Scientist: The target is acylphosphatase from Aerococcus: MKTYRLNVIGRVQGVGYRNSTTFIGEKMGLAGSARNLEDGSVEVIVQASEDQLNDFIRALKDQHTNPFARVDGVQLMETFESEKMTKFTAIY

The starting design is a 66-residue minibinder: SKEAAKFIKAAREETADLLMKKKPKKALKVFKKYLKKLRKKFGGDKEAEKEMEKMLKSLKKILAEN

How does it sit?

Colleague: Its three helices gather around the target's loop residue F68, which meets binder residues R12, T15, A16 and L19 from helix 1, F31 from helix 2, and M55, L59 and I62 from helix 3. Binder R12, M55 and S58 touch the adjacent target P67. Binder E13 forms a salt bridge with target R11, and binder E65 hydrogen-bonds to target N19. All structures and binding changes here are computed predictions, not observations.

Scientist: The first step is S58I, in helix 3. It binds about as well as the start: true or false?

Colleague: False; it is predicted to bind better and becomes the reference, the design that later mutations build on. Both side chains touch target P67, but isoleucine probably suits that nonpolar ring better. Binder M20 gains a backbone hydrogen bond with target G14, and binder K61 reaches target F23. Binder A16 loses target R11, and binder E65 its bond to target N19.

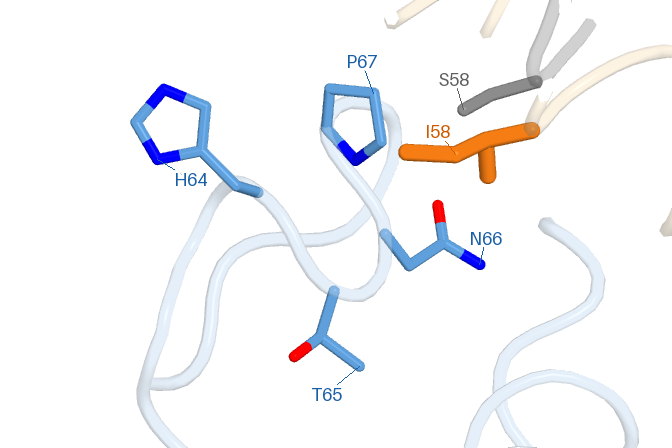
S58I near target H64, T65, N66 and P67, with the old side chain gray, the new one orange and target residues blue. Only one of the repeated predictions is pictured each time, with dashes for its possible hydrogen bonds; the discussion ignores those that don't recur across predictions.

Scientist: Is K61D, in the same helix, a stronger binder?

Colleague: No, it is predicted to be weaker. Lysine's long chain lies against target F23, while the short, charged aspartate only grazes target N19. Losing that aromatic contact may be the cost, along with binder M20's backbone bond.

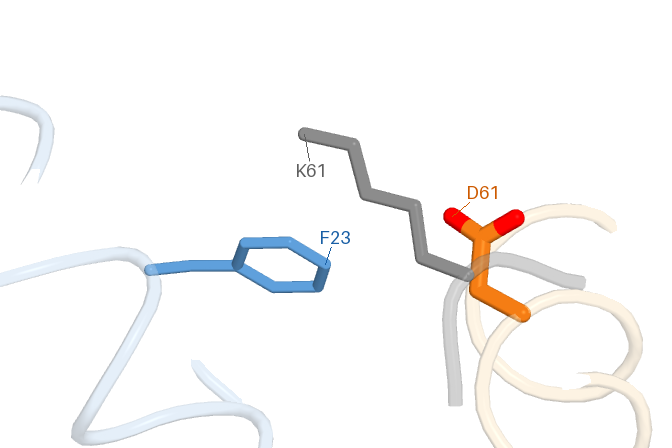
K61D beside target F23.

Scientist: Is it true that I58L binds more poorly than the reference?

Colleague: Yes, in the prediction. Leucine touches target F68 as well as P67, and binder A16 and I62 gain contacts. However, binder M20 loses target G14 and V15, and binder F31 loses target F68. The different branching seems to disturb the surrounding fit.

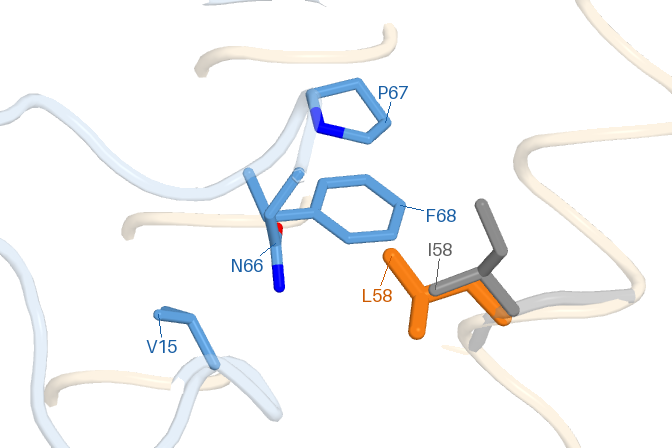
I58L with target V15, N66, P67 and F68, the old binder laid onto the new pose.

Scientist: R12F, in helix 1, leaves binding about equal. True or false?

Colleague: False; predicted binding is far worse. Arginine rests against target P67 and F68. The phenylalanine variant cannot be placed reliably, so there are no new contacts to explain the drop.

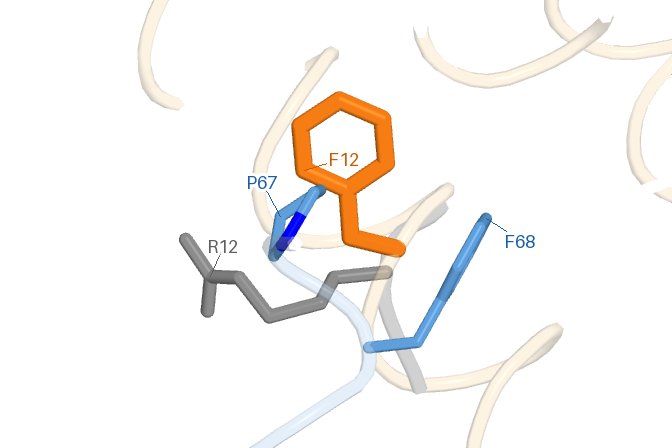
R12F with target P67 and F68.

Scientist: Does I58Y bind more strongly?

Colleague: No, it is modelled as far weaker. Tyrosine keeps target P67, adds F68, and hydrogen-bonds to target S20 and N66. Binder A16 regains target R11, but binder M20 loses target G14 and V15, and binder K61 loses target F23. The large ring may win its contacts at the expense of others.

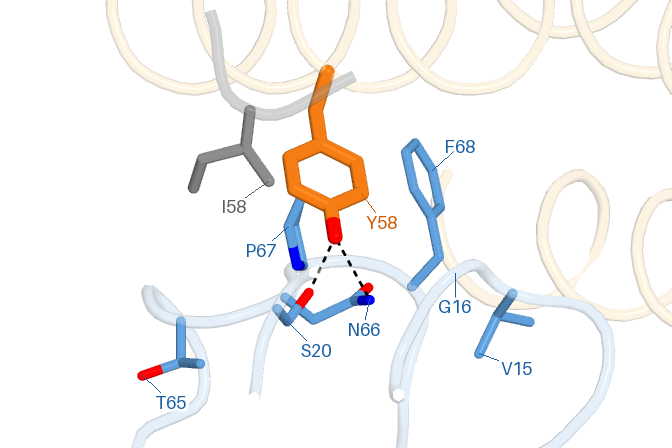
I58Y among target residues including S20, N66, P67 and F68.

Scientist: Would you expect R12E to bind more poorly?

Colleague: Yes, that is the prediction. Glutamate keeps target F68 and forms a salt bridge with target R11, but gives up target P67, and binder M20's backbone bond disappears. The new charge pair apparently fails to repay those losses.

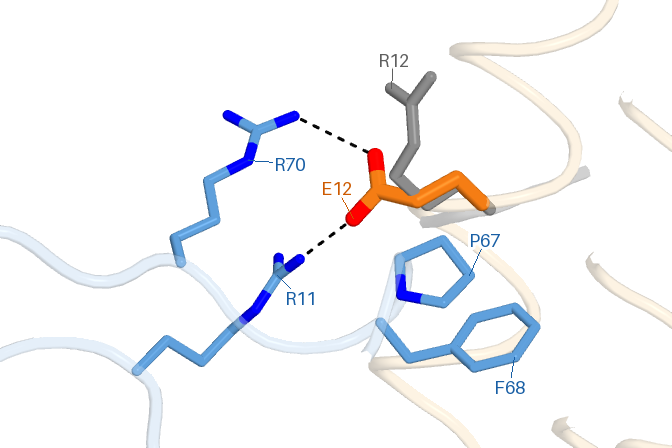
R12E with target R11, P67, F68 and R70.

Scientist: D45N, in a binder loop, binds about like the reference. True or false?

Colleague: False; it is predicted to bind better, and joins S58I in the reference. The mutation removes a negative charge, but neither residue touches the target consistently, so contacts don't explain the gain.

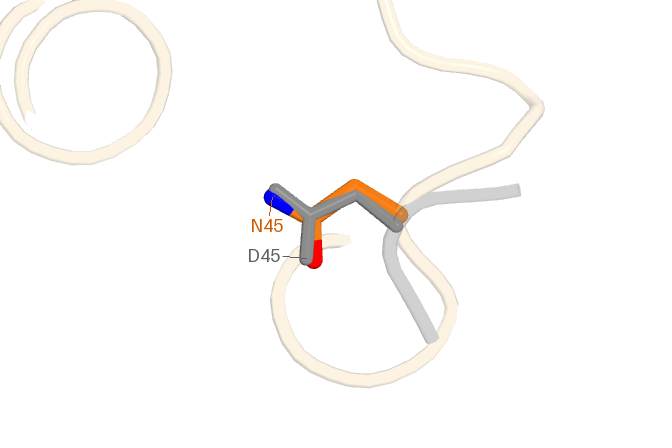
D45N, with no target residue close enough to draw.

Scientist: Is A16M, in helix 1, stronger?

Colleague: No, computed binding is far weaker. Alanine sits against target F68. Methionine meets target R11 instead, and binder E13 loses its salt bridge to that arginine. This suggests there is room only for something small.

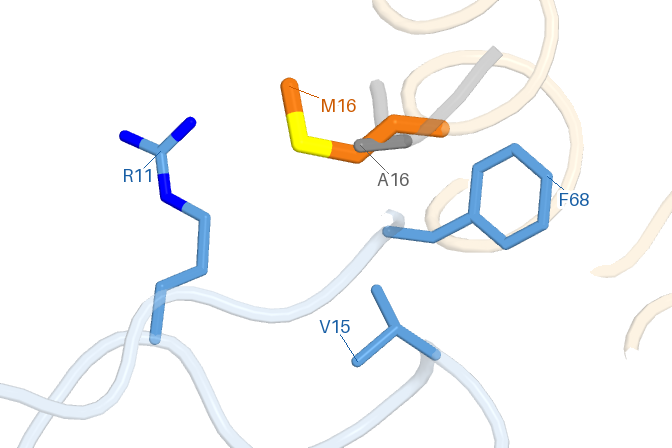
A16M with target R11, V15 and F68.

Scientist: And next door, does T15W weaken binding?

Colleague: Yes, greatly, by prediction. Threonine borders target F68, and tryptophan might crowd it, but the variant has no dependable modelled placement to confirm that.

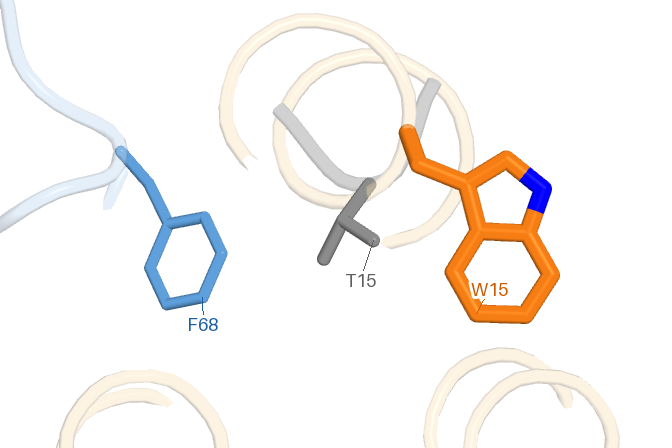
T15W near target F68, the variant laid onto the earlier design's pose.

Scientist: True or false: E65S, late in helix 3, makes little difference.

Colleague: False; predicted binding improves, and the reference now carries S58I, D45N and E65S. Going into this step, glutamate lies against target F23. Serine hydrogen-bonds to target N19 instead. A small hydroxyl beside an amide is plausibly a better match than a carboxylate beside an aromatic ring.

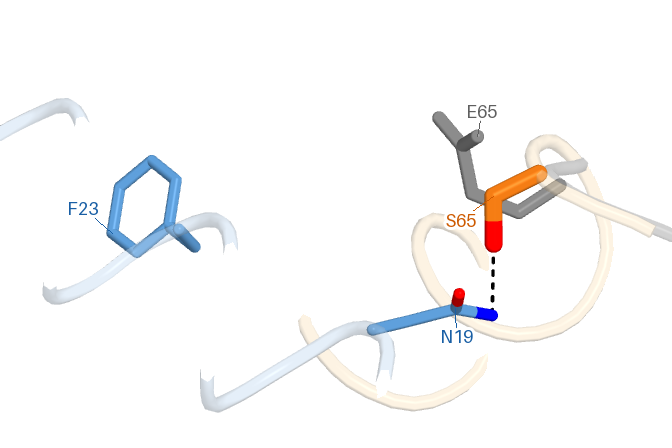
E65S with target N19 and F23.

Scientist: Does I62K, also in helix 3, make a stronger binder?

Colleague: No, it is predicted to be far weaker. Isoleucine nestles against target G16, in a loop. Burying a charged lysine there could be costly, but how this variant sits is too uncertain to tell.

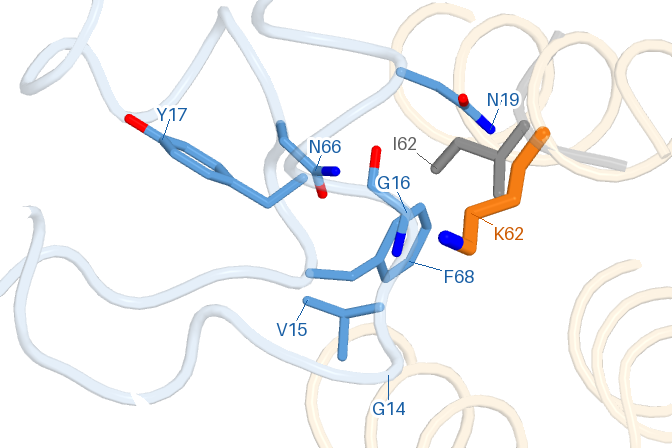
I62K near target G14, V15, G16 and F68, the variant laid onto the earlier design's pose.

Scientist: Is it true that K41R, in helix 2, binds more poorly?

Colleague: No, predicted binding is comparable, and the reference keeps lysine. Both residues are positive, and neither makes lasting contact with the target. Binder S65 still touches target N19, though without the hydrogen bond.

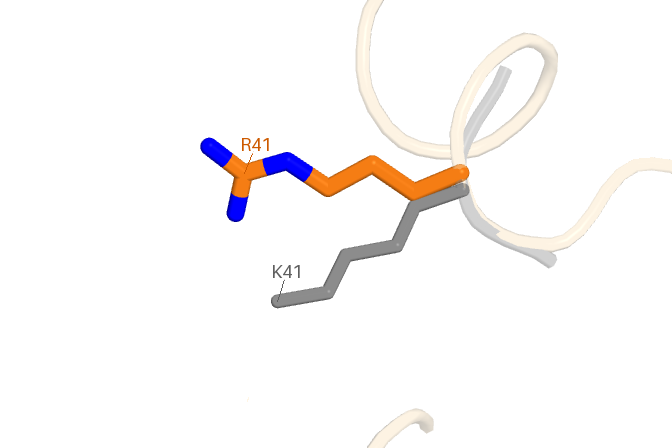
K41R, with no target residue close enough to draw.

Scientist: I58L comes up again, now on the current reference. The two bind about equally: true or false?

Colleague: False; the variant is computed to bind far worse. Leucine spreads from target P67 onto N66 and F68. Once more, binder M20 loses its bond to target G14 and binder F31 loses target F68. Leucine and isoleucine are the same size, so shape probably matters here.

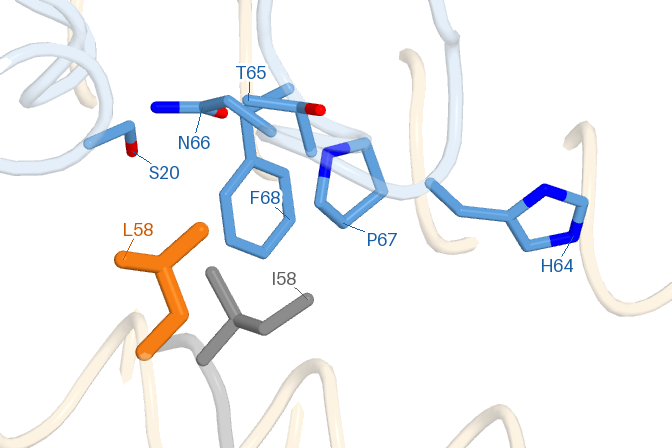
I58L among target residues including N66, P67 and F68.

Scientist: Is E13Q, in helix 1, a stronger binder?

Colleague: No, it is modelled as weaker. Glutamate forms a salt bridge with target R11, whereas glutamine, similar in shape but neutral, only brushes it. That points to the negative charge as the useful feature.

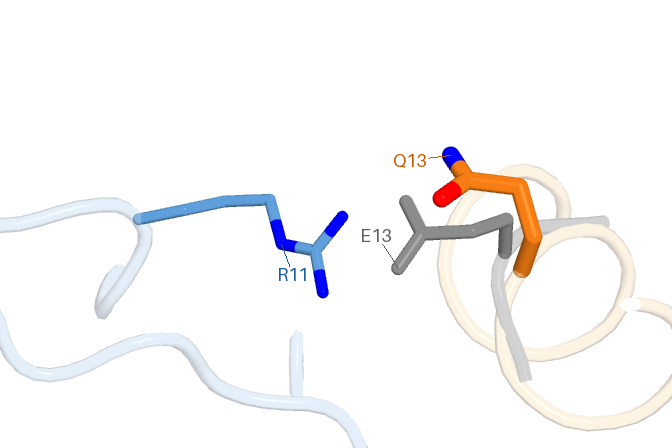
E13Q beside target R11.

Scientist: In your opinion, does L59W, in helix 3, bind more poorly?

Colleague: Yes, far more poorly, according to the prediction. Leucine forms part of the nonpolar wall around target F68. Tryptophan may be too bulky for that space, though no trustworthy arrangement of the complex emerges to show it.

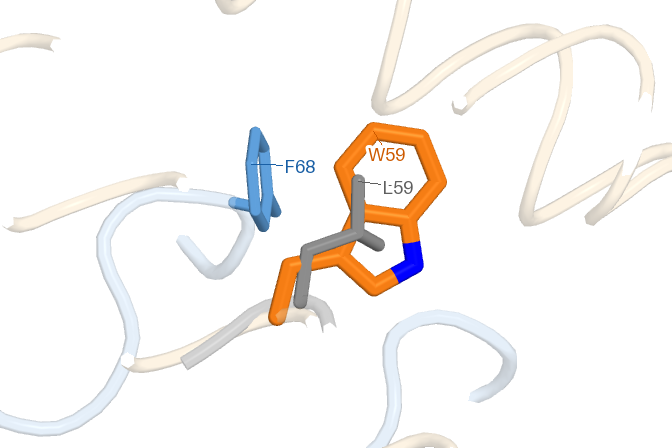
L59W beside target F68.

Scientist: Back in helix 1, T15L binds about as well as the reference. True or false?

Colleague: False; expected binding is far worse. Leucine touches target F68, as threonine does. Binder K54 gains target P67, and binder I58 gains target N66 and F68. Yet binder R12 and F31 both lose target F68, and binder M20's backbone bond goes. Even a moderately larger side chain seems to shift how that ring is held.

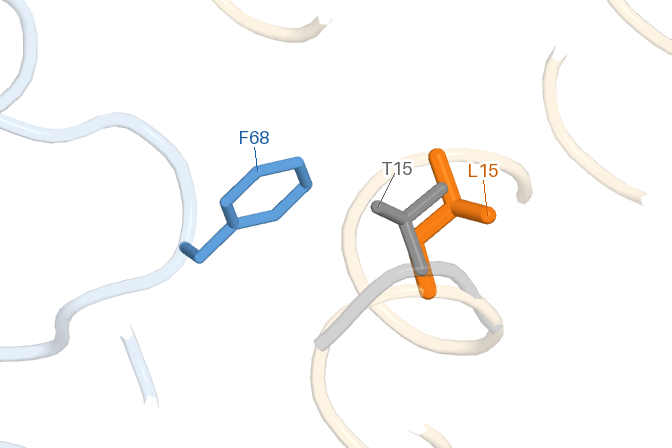
T15L beside target F68.

Scientist: Does L19E, a turn further along, bind more strongly?

Colleague: No, predicted binding is far weaker. Leucine spans target V15 and F68. Glutamate touches target G14 and V15 but leaves F68, and its charge is probably a poor match for this greasy patch.

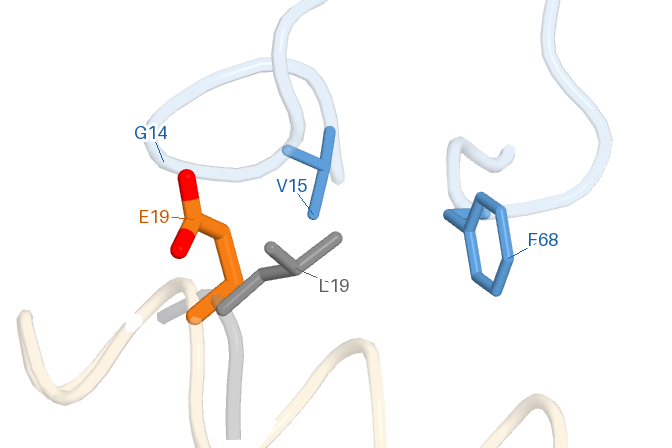
L19E with target G14, V15 and F68.

Scientist: Which design comes out best overall?

Colleague: The one carrying S58I, D45N and E65S. It is predicted to bind far better than the start, and its interface is modelled with confidence. Its sequence is: SKEAAKFIKAAREETADLLMKKKPKKALKVFKKYLKKLRKKFGGNKEAEKEMEKMLKILKKILASN

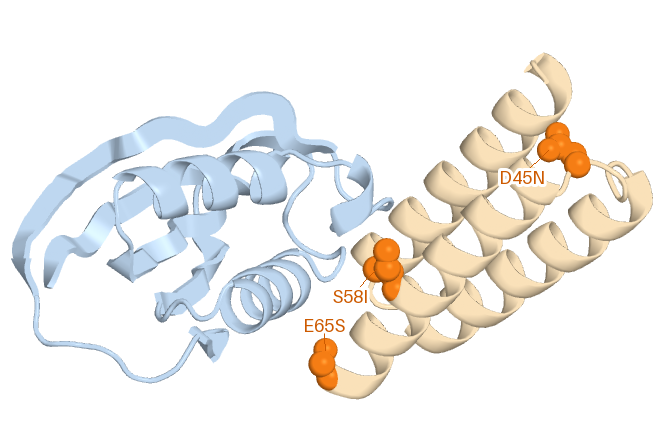
The whole final complex, with the target pale blue, the binder pale orange, and the side chains changed by D45N, S58I and E65S as orange spheres.

Scientist: So what does this target want from a binder?

Colleague: The predictions favor a snug, mostly nonpolar cradle for target P67 and F68, formed by binder R12, T15, A16, L19, F31, M55, I58 and L59. Within it, they prefer small side chains at 15 and 16, leucine at 19 and 59, arginine at 12, and isoleucine over serine, leucine or tyrosine at 58.

Around that cradle, they favor a negative charge at binder position 13 for target R11, lysine over aspartate at 61, isoleucine at 62 against target G16, and serine at 65 for target N19. Asparagine at binder position 45 also helps, for reasons the contacts don't show. Binder M20's backbone bond to target G14 looks worth keeping, since several poorer variants lose it, though no step isolates its contribution.

They disfavor extra bulk around target F68, and charge in place of binder L19 or I62. A new contact is no guarantee of a predicted gain, especially when established contacts are lost with it.